# Nanobody mutations against a Spirosoma YCII-related protein

The target was a YCII-related domain-containing protein from Spirosoma, possibly a single domain of it. Its site combined a helix with a neighboring strand.

Target sequence: MKYVIHAYDHPASLDRRMAVRPAHLDYVRQLKANGQFILGGALLDPDGQMIGSMLMLELESDEQLRQYLLTDPYIVERVWDRIDVKPFRQADV

Starting nanobody: QVQLQESGGGLVQAGGSLRLSCAASGRTSSIYTIGWFRQAPGKEREFVAAIKLSDGSTKYVDSVKGRFTISRDNSKNTVYLEMNSLKPEDTAVYYCGAVPFRTTGLTISEIYLYWGQGTQVTVSS

The two are predicted to dock like this:
Amino acid sequence: MKYVIHAYDHPASLDRRMAVRPAHLDYVRQLKANGQFILGGALLDPDGQMIGSMLMLELESDEQLRQYLLTDPYIVERVWDRIDVKPFRQADV
Amino acid sequence: QVQLQESGGGLVQAGGSLRLSCAASGRTSSIYTIGWFRQAPGKEREFVAAIKLSDGSTKYVDSVKGRFTISRDNSKNTVYLEMNSLKPEDTAVYYCGAVPFRTTGLTISEIYLYWGQGTQVTVSS
């Protein structure tokens, strides 16, 4: 199952985001090595400042999604304030 | 890192009332939402009600609106589900779950990262 994750940072959390980012990217590289990362990156405001994240993951079970939500450094270190998760079906084009 | 314990289940006649409790312990300051789900034998776990701890706002599944009330005890990290006018179709194991982040998808069980062990509610005719 594919999932789309939209996450939004706490107000005034850019310094925390930058401090945690190396751990987050290392975790995403592990997801990619396991075939569980499709794409992702930072959401930007109009001035190009990072204000959140979008990730698309390929997961085999609800338990894998739960483990992701327990593990991502941006979640554990409270960089993200709001996290919205949707099951996703890619259009056939 | 968050532990949840349900209590208050039991056997009750149709039309009766029960009050369930969900006591949270551990890192409770990280909890944004507590919700109740239920699972009848041979069925999937279904959403019943949720409360956001920051502002007390609530959400209910339509089948329980007007009969069930979710509330919070601010002094004890405890959430209650007051169930009135109970029907045989309310028979299930009731689980409380906790969401450690802000979200809009309160009915999606996969985002509830911590769960209690469940409490049985049986409504006889």

All structures and outcomes here were predicted by computation, and none was checked by experiment. Numbering is sequential along each chain, not by an antibody scheme.

The starting binder engaged the site through CDR3, where every mutation fell. Its residues 102 to 104 ran along the target strand, D81 to P87. Binder E110 and L113 faced the target helix, D62 to L70, and binder F101 bridged the two by touching target L69 and I83.

## R to W at position 102

The predicted effect of R to W at position 102 was strongly unfavorable for binding. The arginine had formed a salt bridge with target D81, rested against D81 and R82, and paired its backbone with D81 and I83. The variant could not be placed reliably, so lost charge and added bulk were only plausible causes.

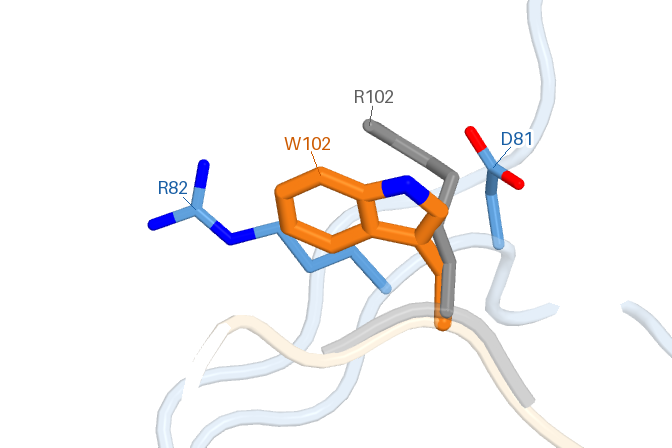
R to W at position 102, overlaid on the earlier pose near target D81 and R82, with the old side chain gray, the new one orange and target residues blue. These views use one predicted model apiece and draw its polar contacts as dashes; the text follows the consensus of the predictions, so the two can differ.

## R to K at position 102 and E to F at position 110

In our computational screen, R to K at position 102 with E to F at position 110 was predicted to strengthen binding, and both were kept. Lysine preserved the arginine's contacts. The glutamate had lain against target L65 and the similarly charged D62, whereas phenylalanine touched both and also reached Y3 and V85. Relieving repulsion while covering a hydrophobic patch probably helped, although neither mutation was tested alone.

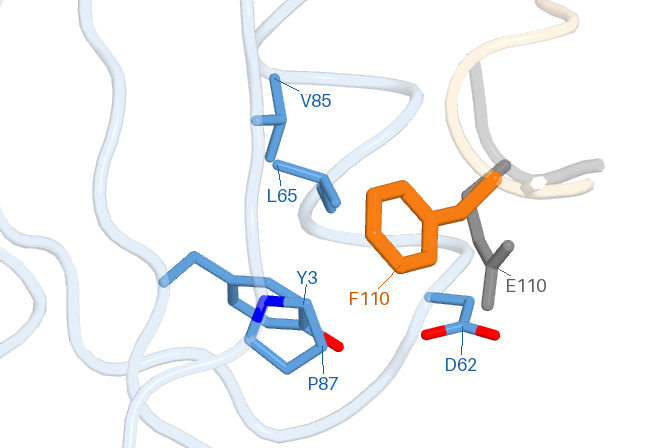
E to F at position 110, with target Y3, D62, L65, V85 and P87.

## I to F at position 108

Carrying I to F at position 108, the binder improved on the best design so far in predicted binding, and the mutation was retained. Isoleucine had made no lasting contact, but the ring reached target P87. Aromatic faces often stack well on proline, which may explain the gain.

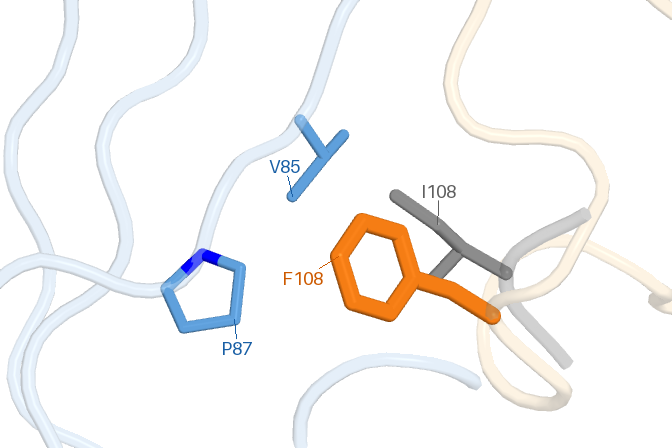
I to F at position 108, with target V85 and P87.

## P to Q at position 100

For P to Q at position 100, the computed effect on binding was highly unfavorable. Proline had only grazed target R78, and the variant gave no trustworthy pose, so contacts did not explain the loss. The rigid proline may have held CDR3 in shape.

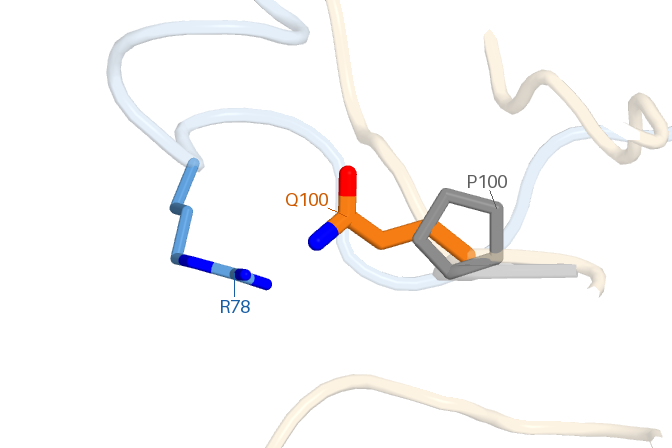
P to Q at position 100, overlaid on the earlier pose near target R78.

## S to R at position 109

S to R at position 109 was predicted to leave binding about unchanged and was not kept. Serine had scarcely met target D62, while arginine formed a salt bridge with it. The cost of desolvating and ordering a long side chain may have offset the attraction.

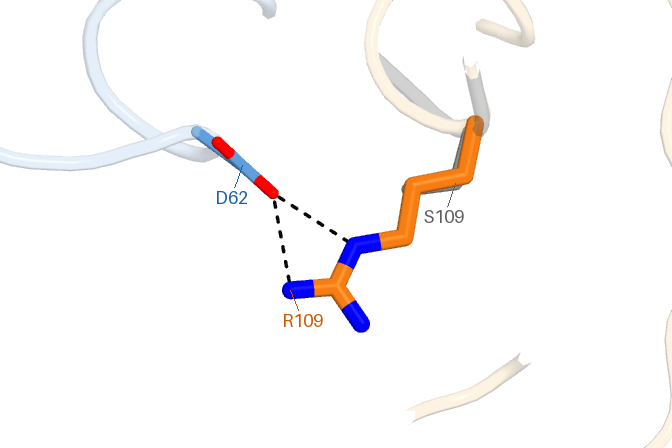
S to R at position 109, with target D62.

## I to L at position 111 and L to T at position 113

With I to L at position 111 and L to T at position 113, modelled binding fell below that of the best design so far. Position 111 traded a faint touch on target L69 for contact with V85. Threonine kept the backbone hydrogen bond to target R66 and lay against R66, L69 and L70. The contacts showed no obvious loss. A smaller, polar residue may have covered the target leucines less well, but either mutation could have been responsible.

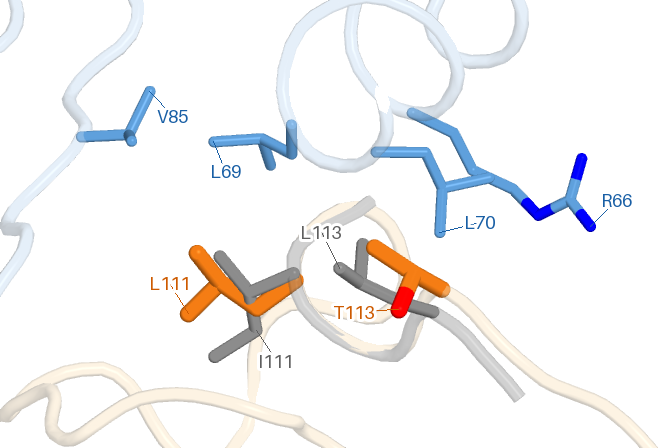
I to L at position 111 and L to T at position 113, with target R66, L69, L70 and V85.

## T to E at position 103

T to E at position 103 had a strongly unfavorable predicted effect on binding. Threonine had hydrogen-bonded to the backbone of target I83. Glutamate bonded instead to the backbone of D84 and V85 and touched I83 and D84, but brought its charge close to D84. Repulsion probably outweighed the new contacts.

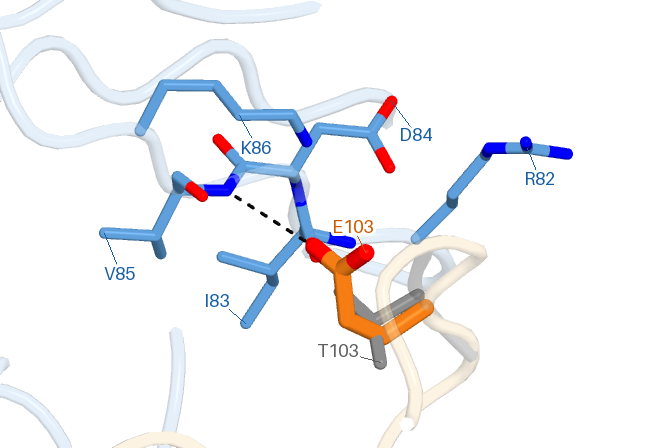
T to E at position 103, with target R82 through K86.

## T to Y at position 103 and L to F at position 113

The screen predicted that T to Y at position 103 with L to F at position 113 would greatly weaken binding. The original residues had gripped the target's strand at I83 and its helix at R66, L69 and L70. No dependable pose emerged for the variant. Either ring might have been too bulky for its place.

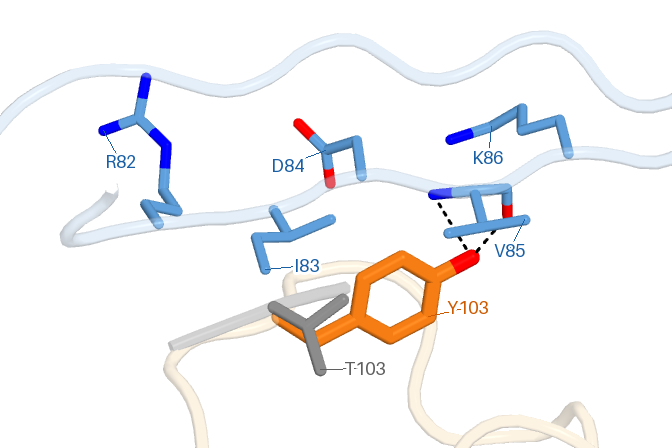
T to Y at position 103, with target R82 through K86.

## I to V at position 111

Carrying I to V at position 111, the binder roughly matched the best design so far in predicted binding, and isoleucine stayed. Both residues merely brushed target L69, suggesting a minor role. Binder F110 lost its contact with target P87 at no evident cost.

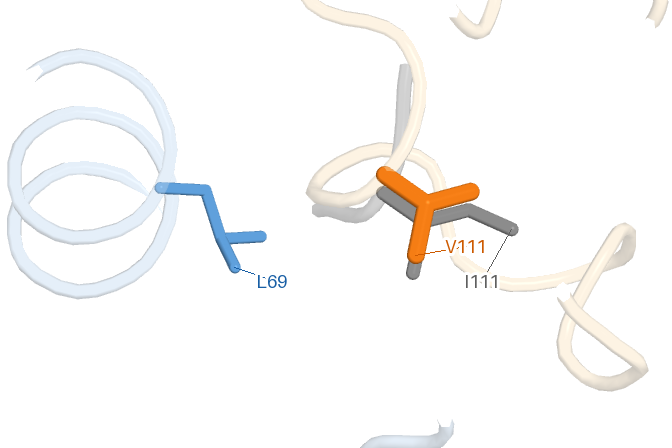
I to V at position 111, with target L69.

## Y to E at position 112

The modelled effect of Y to E at position 112 was very unfavorable for binding. Tyrosine had hardly touched target R66 and the variant's placement was uncertain, so contacts offered no explanation. The ring may have supported the loop's own fold.

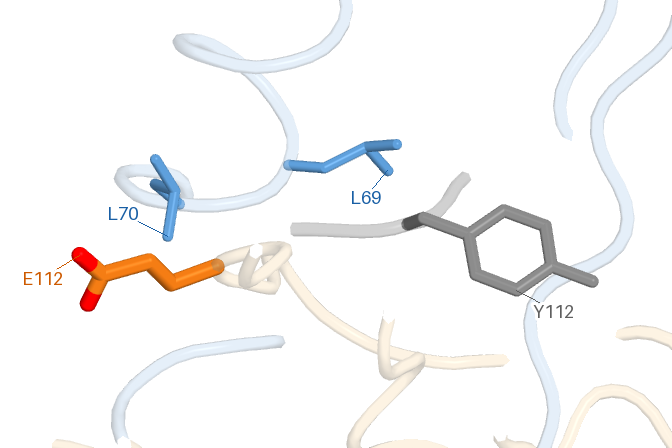
Y to E at position 112, overlaid on the earlier pose near target L69 and L70.

## I to Y at position 111

In the screen, I to Y at position 111 left predicted binding much the same and was not adopted. Where isoleucine had skimmed target L69, tyrosine lay against V85 and hydrogen-bonded to its backbone. Binder F110 again lost target P87, and the added contacts brought no net benefit.

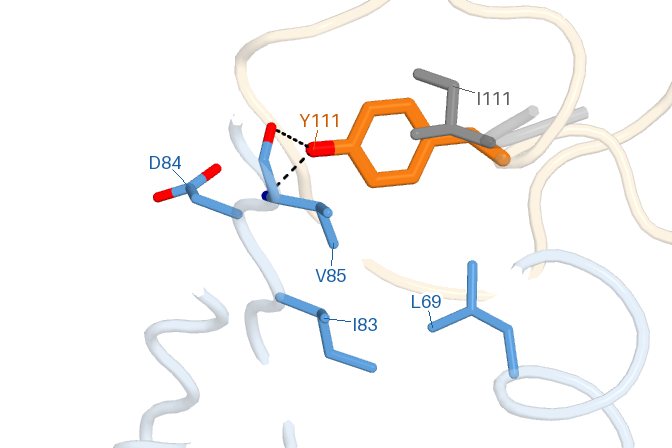
I to Y at position 111, with target L69, I83, D84 and V85.

## F to Y at position 110

With F to Y at position 110, computed binding stayed about level with the best design so far, so phenylalanine remained. Tyrosine kept contact with target D62, L65, V85 and P87 and added a hydrogen bond to the V85 backbone. However, it lost target Y3, and binder F108 lost P87, possibly cancelling any gain.

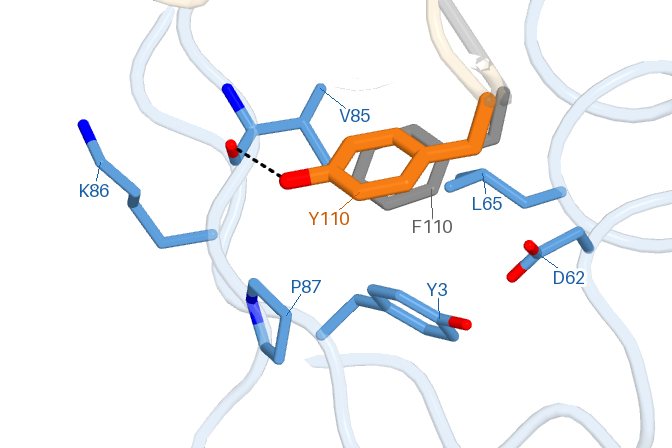
F to Y at position 110, with target Y3, D62, L65 and V85 through P87.

## T to D at position 103

For T to D at position 103, the predicted effect on binding was severely unfavorable. Aspartate gave up the hydrogen bond to target I83 and sat near the negative D84, while binder T104 lost its backbone hydrogen bond to D84. As with glutamate, charge repulsion was a likely cause.

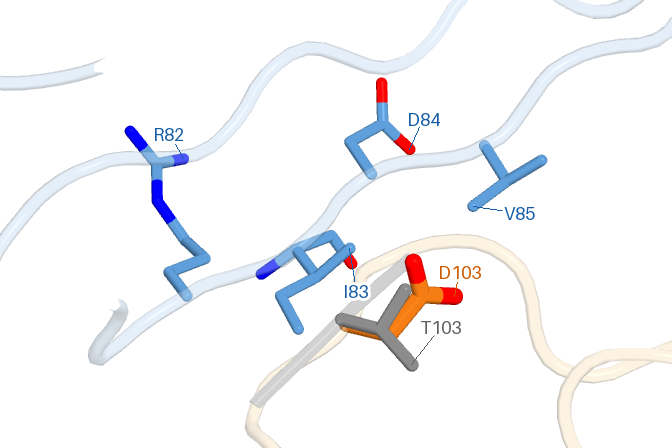
T to D at position 103, with target R82 through V85.

## L to W at position 113 and Y to N at position 114

Together, L to W at position 113 and Y to N at position 114 were predicted to weaken binding. Tryptophan touched target R66 and L70 but lost L69 and the backbone hydrogen bond to R66. Asparagine gave up the tyrosine's contact with target L70. The hold on the helix appeared looser, though the two effects could not be separated.

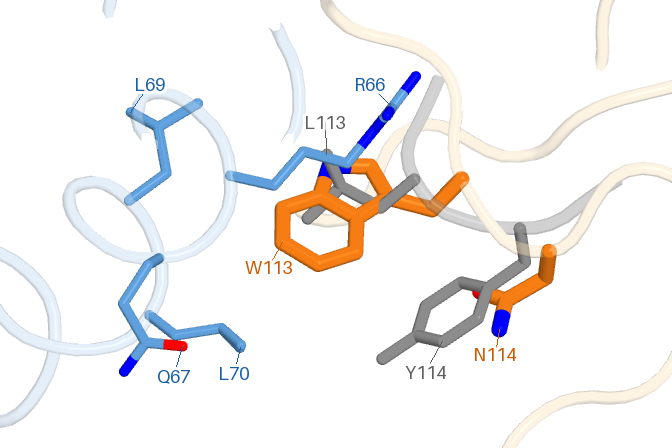
L to W at position 113 and Y to N at position 114, with the old binder overlaid on the new pose near target R66, Q67, L69 and L70.

## G to E at position 105

Carrying G to E at position 105, the binder surpassed the best design so far in predicted binding, and the mutation was kept. Neither residue contacted the target consistently, but neighboring binder T104 gained packing against target D84. Replacing a flexible glycine may have steadied the loop.

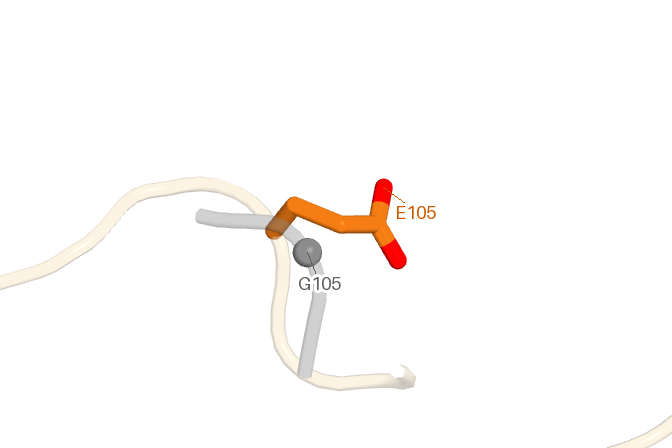
G to E at position 105, with no target residue near enough to draw.

## S to R at position 109, with E105 present

Repeated on the updated design, S to R at position 109 was roughly neutral for predicted binding and was dropped. A glancing contact with target D62 again became a salt bridge, suggesting that this pairing added little.

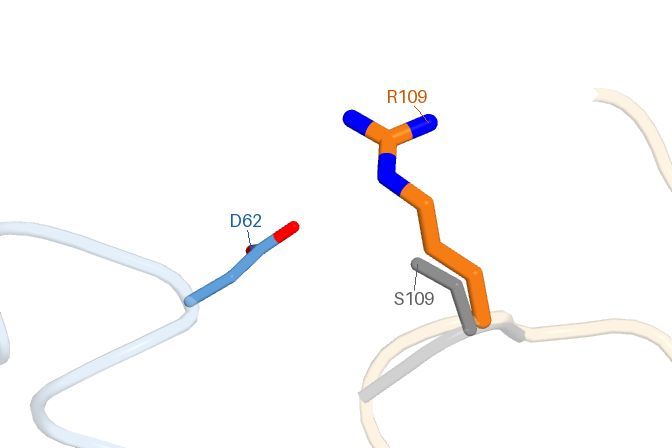
S to R at position 109, beside target D62.

## The resulting design and what the predictions favored

The best design overall carried K102, E105, F108 and F110. It was predicted to bind far better than the start, with moderate confidence in its modelled interface.

Final sequence: QVQLQESGGGLVQAGGSLRLSCAASGRTSSIYTIGWFRQAPGKEREFVAAIKLSDGSTKYVDSVKGRFTISRDNSKNTVYLEMNSLKPEDTAVYYCGAVPFKTTELTFSFIYLYWGQGTQVTVSS

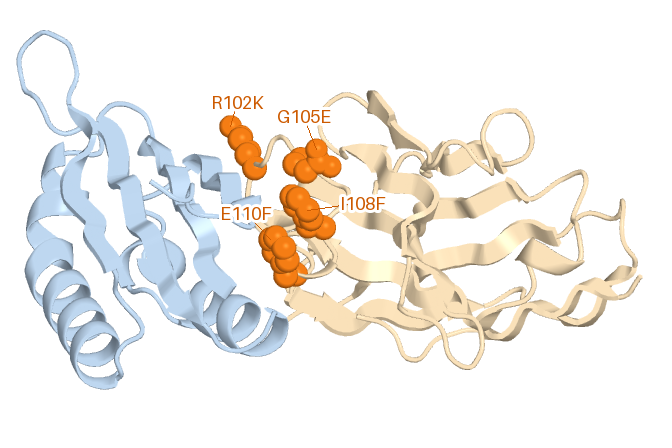
The whole final complex, with the target pale blue, the binder pale orange and side chains that differ from the start as orange spheres.

Along the target strand, the predictions favored a positive side chain at binder position 102 for target D81, backbone pairing with I83, and small, neutral hydrogen-bonding residues at 103 and 104 beside D84. Elsewhere they favored hydrophobic cover: binder F101 on target L69 and I83, an aromatic at 108 on K86 and P87, another at 110 over L65, V85 and P87, and leucine at 113 on R66, L69 and L70.

They also favored keeping binder P100 and Y112, and glutamate over glycine at 105, despite little direct contact. Extra contacts from 109 or 111 earned nothing clear. The predictions argued against acids at 103 and tryptophan at 102 and, less certainly because the mutations were paired, against tyrosine at 103 or replacing L113 and Y114.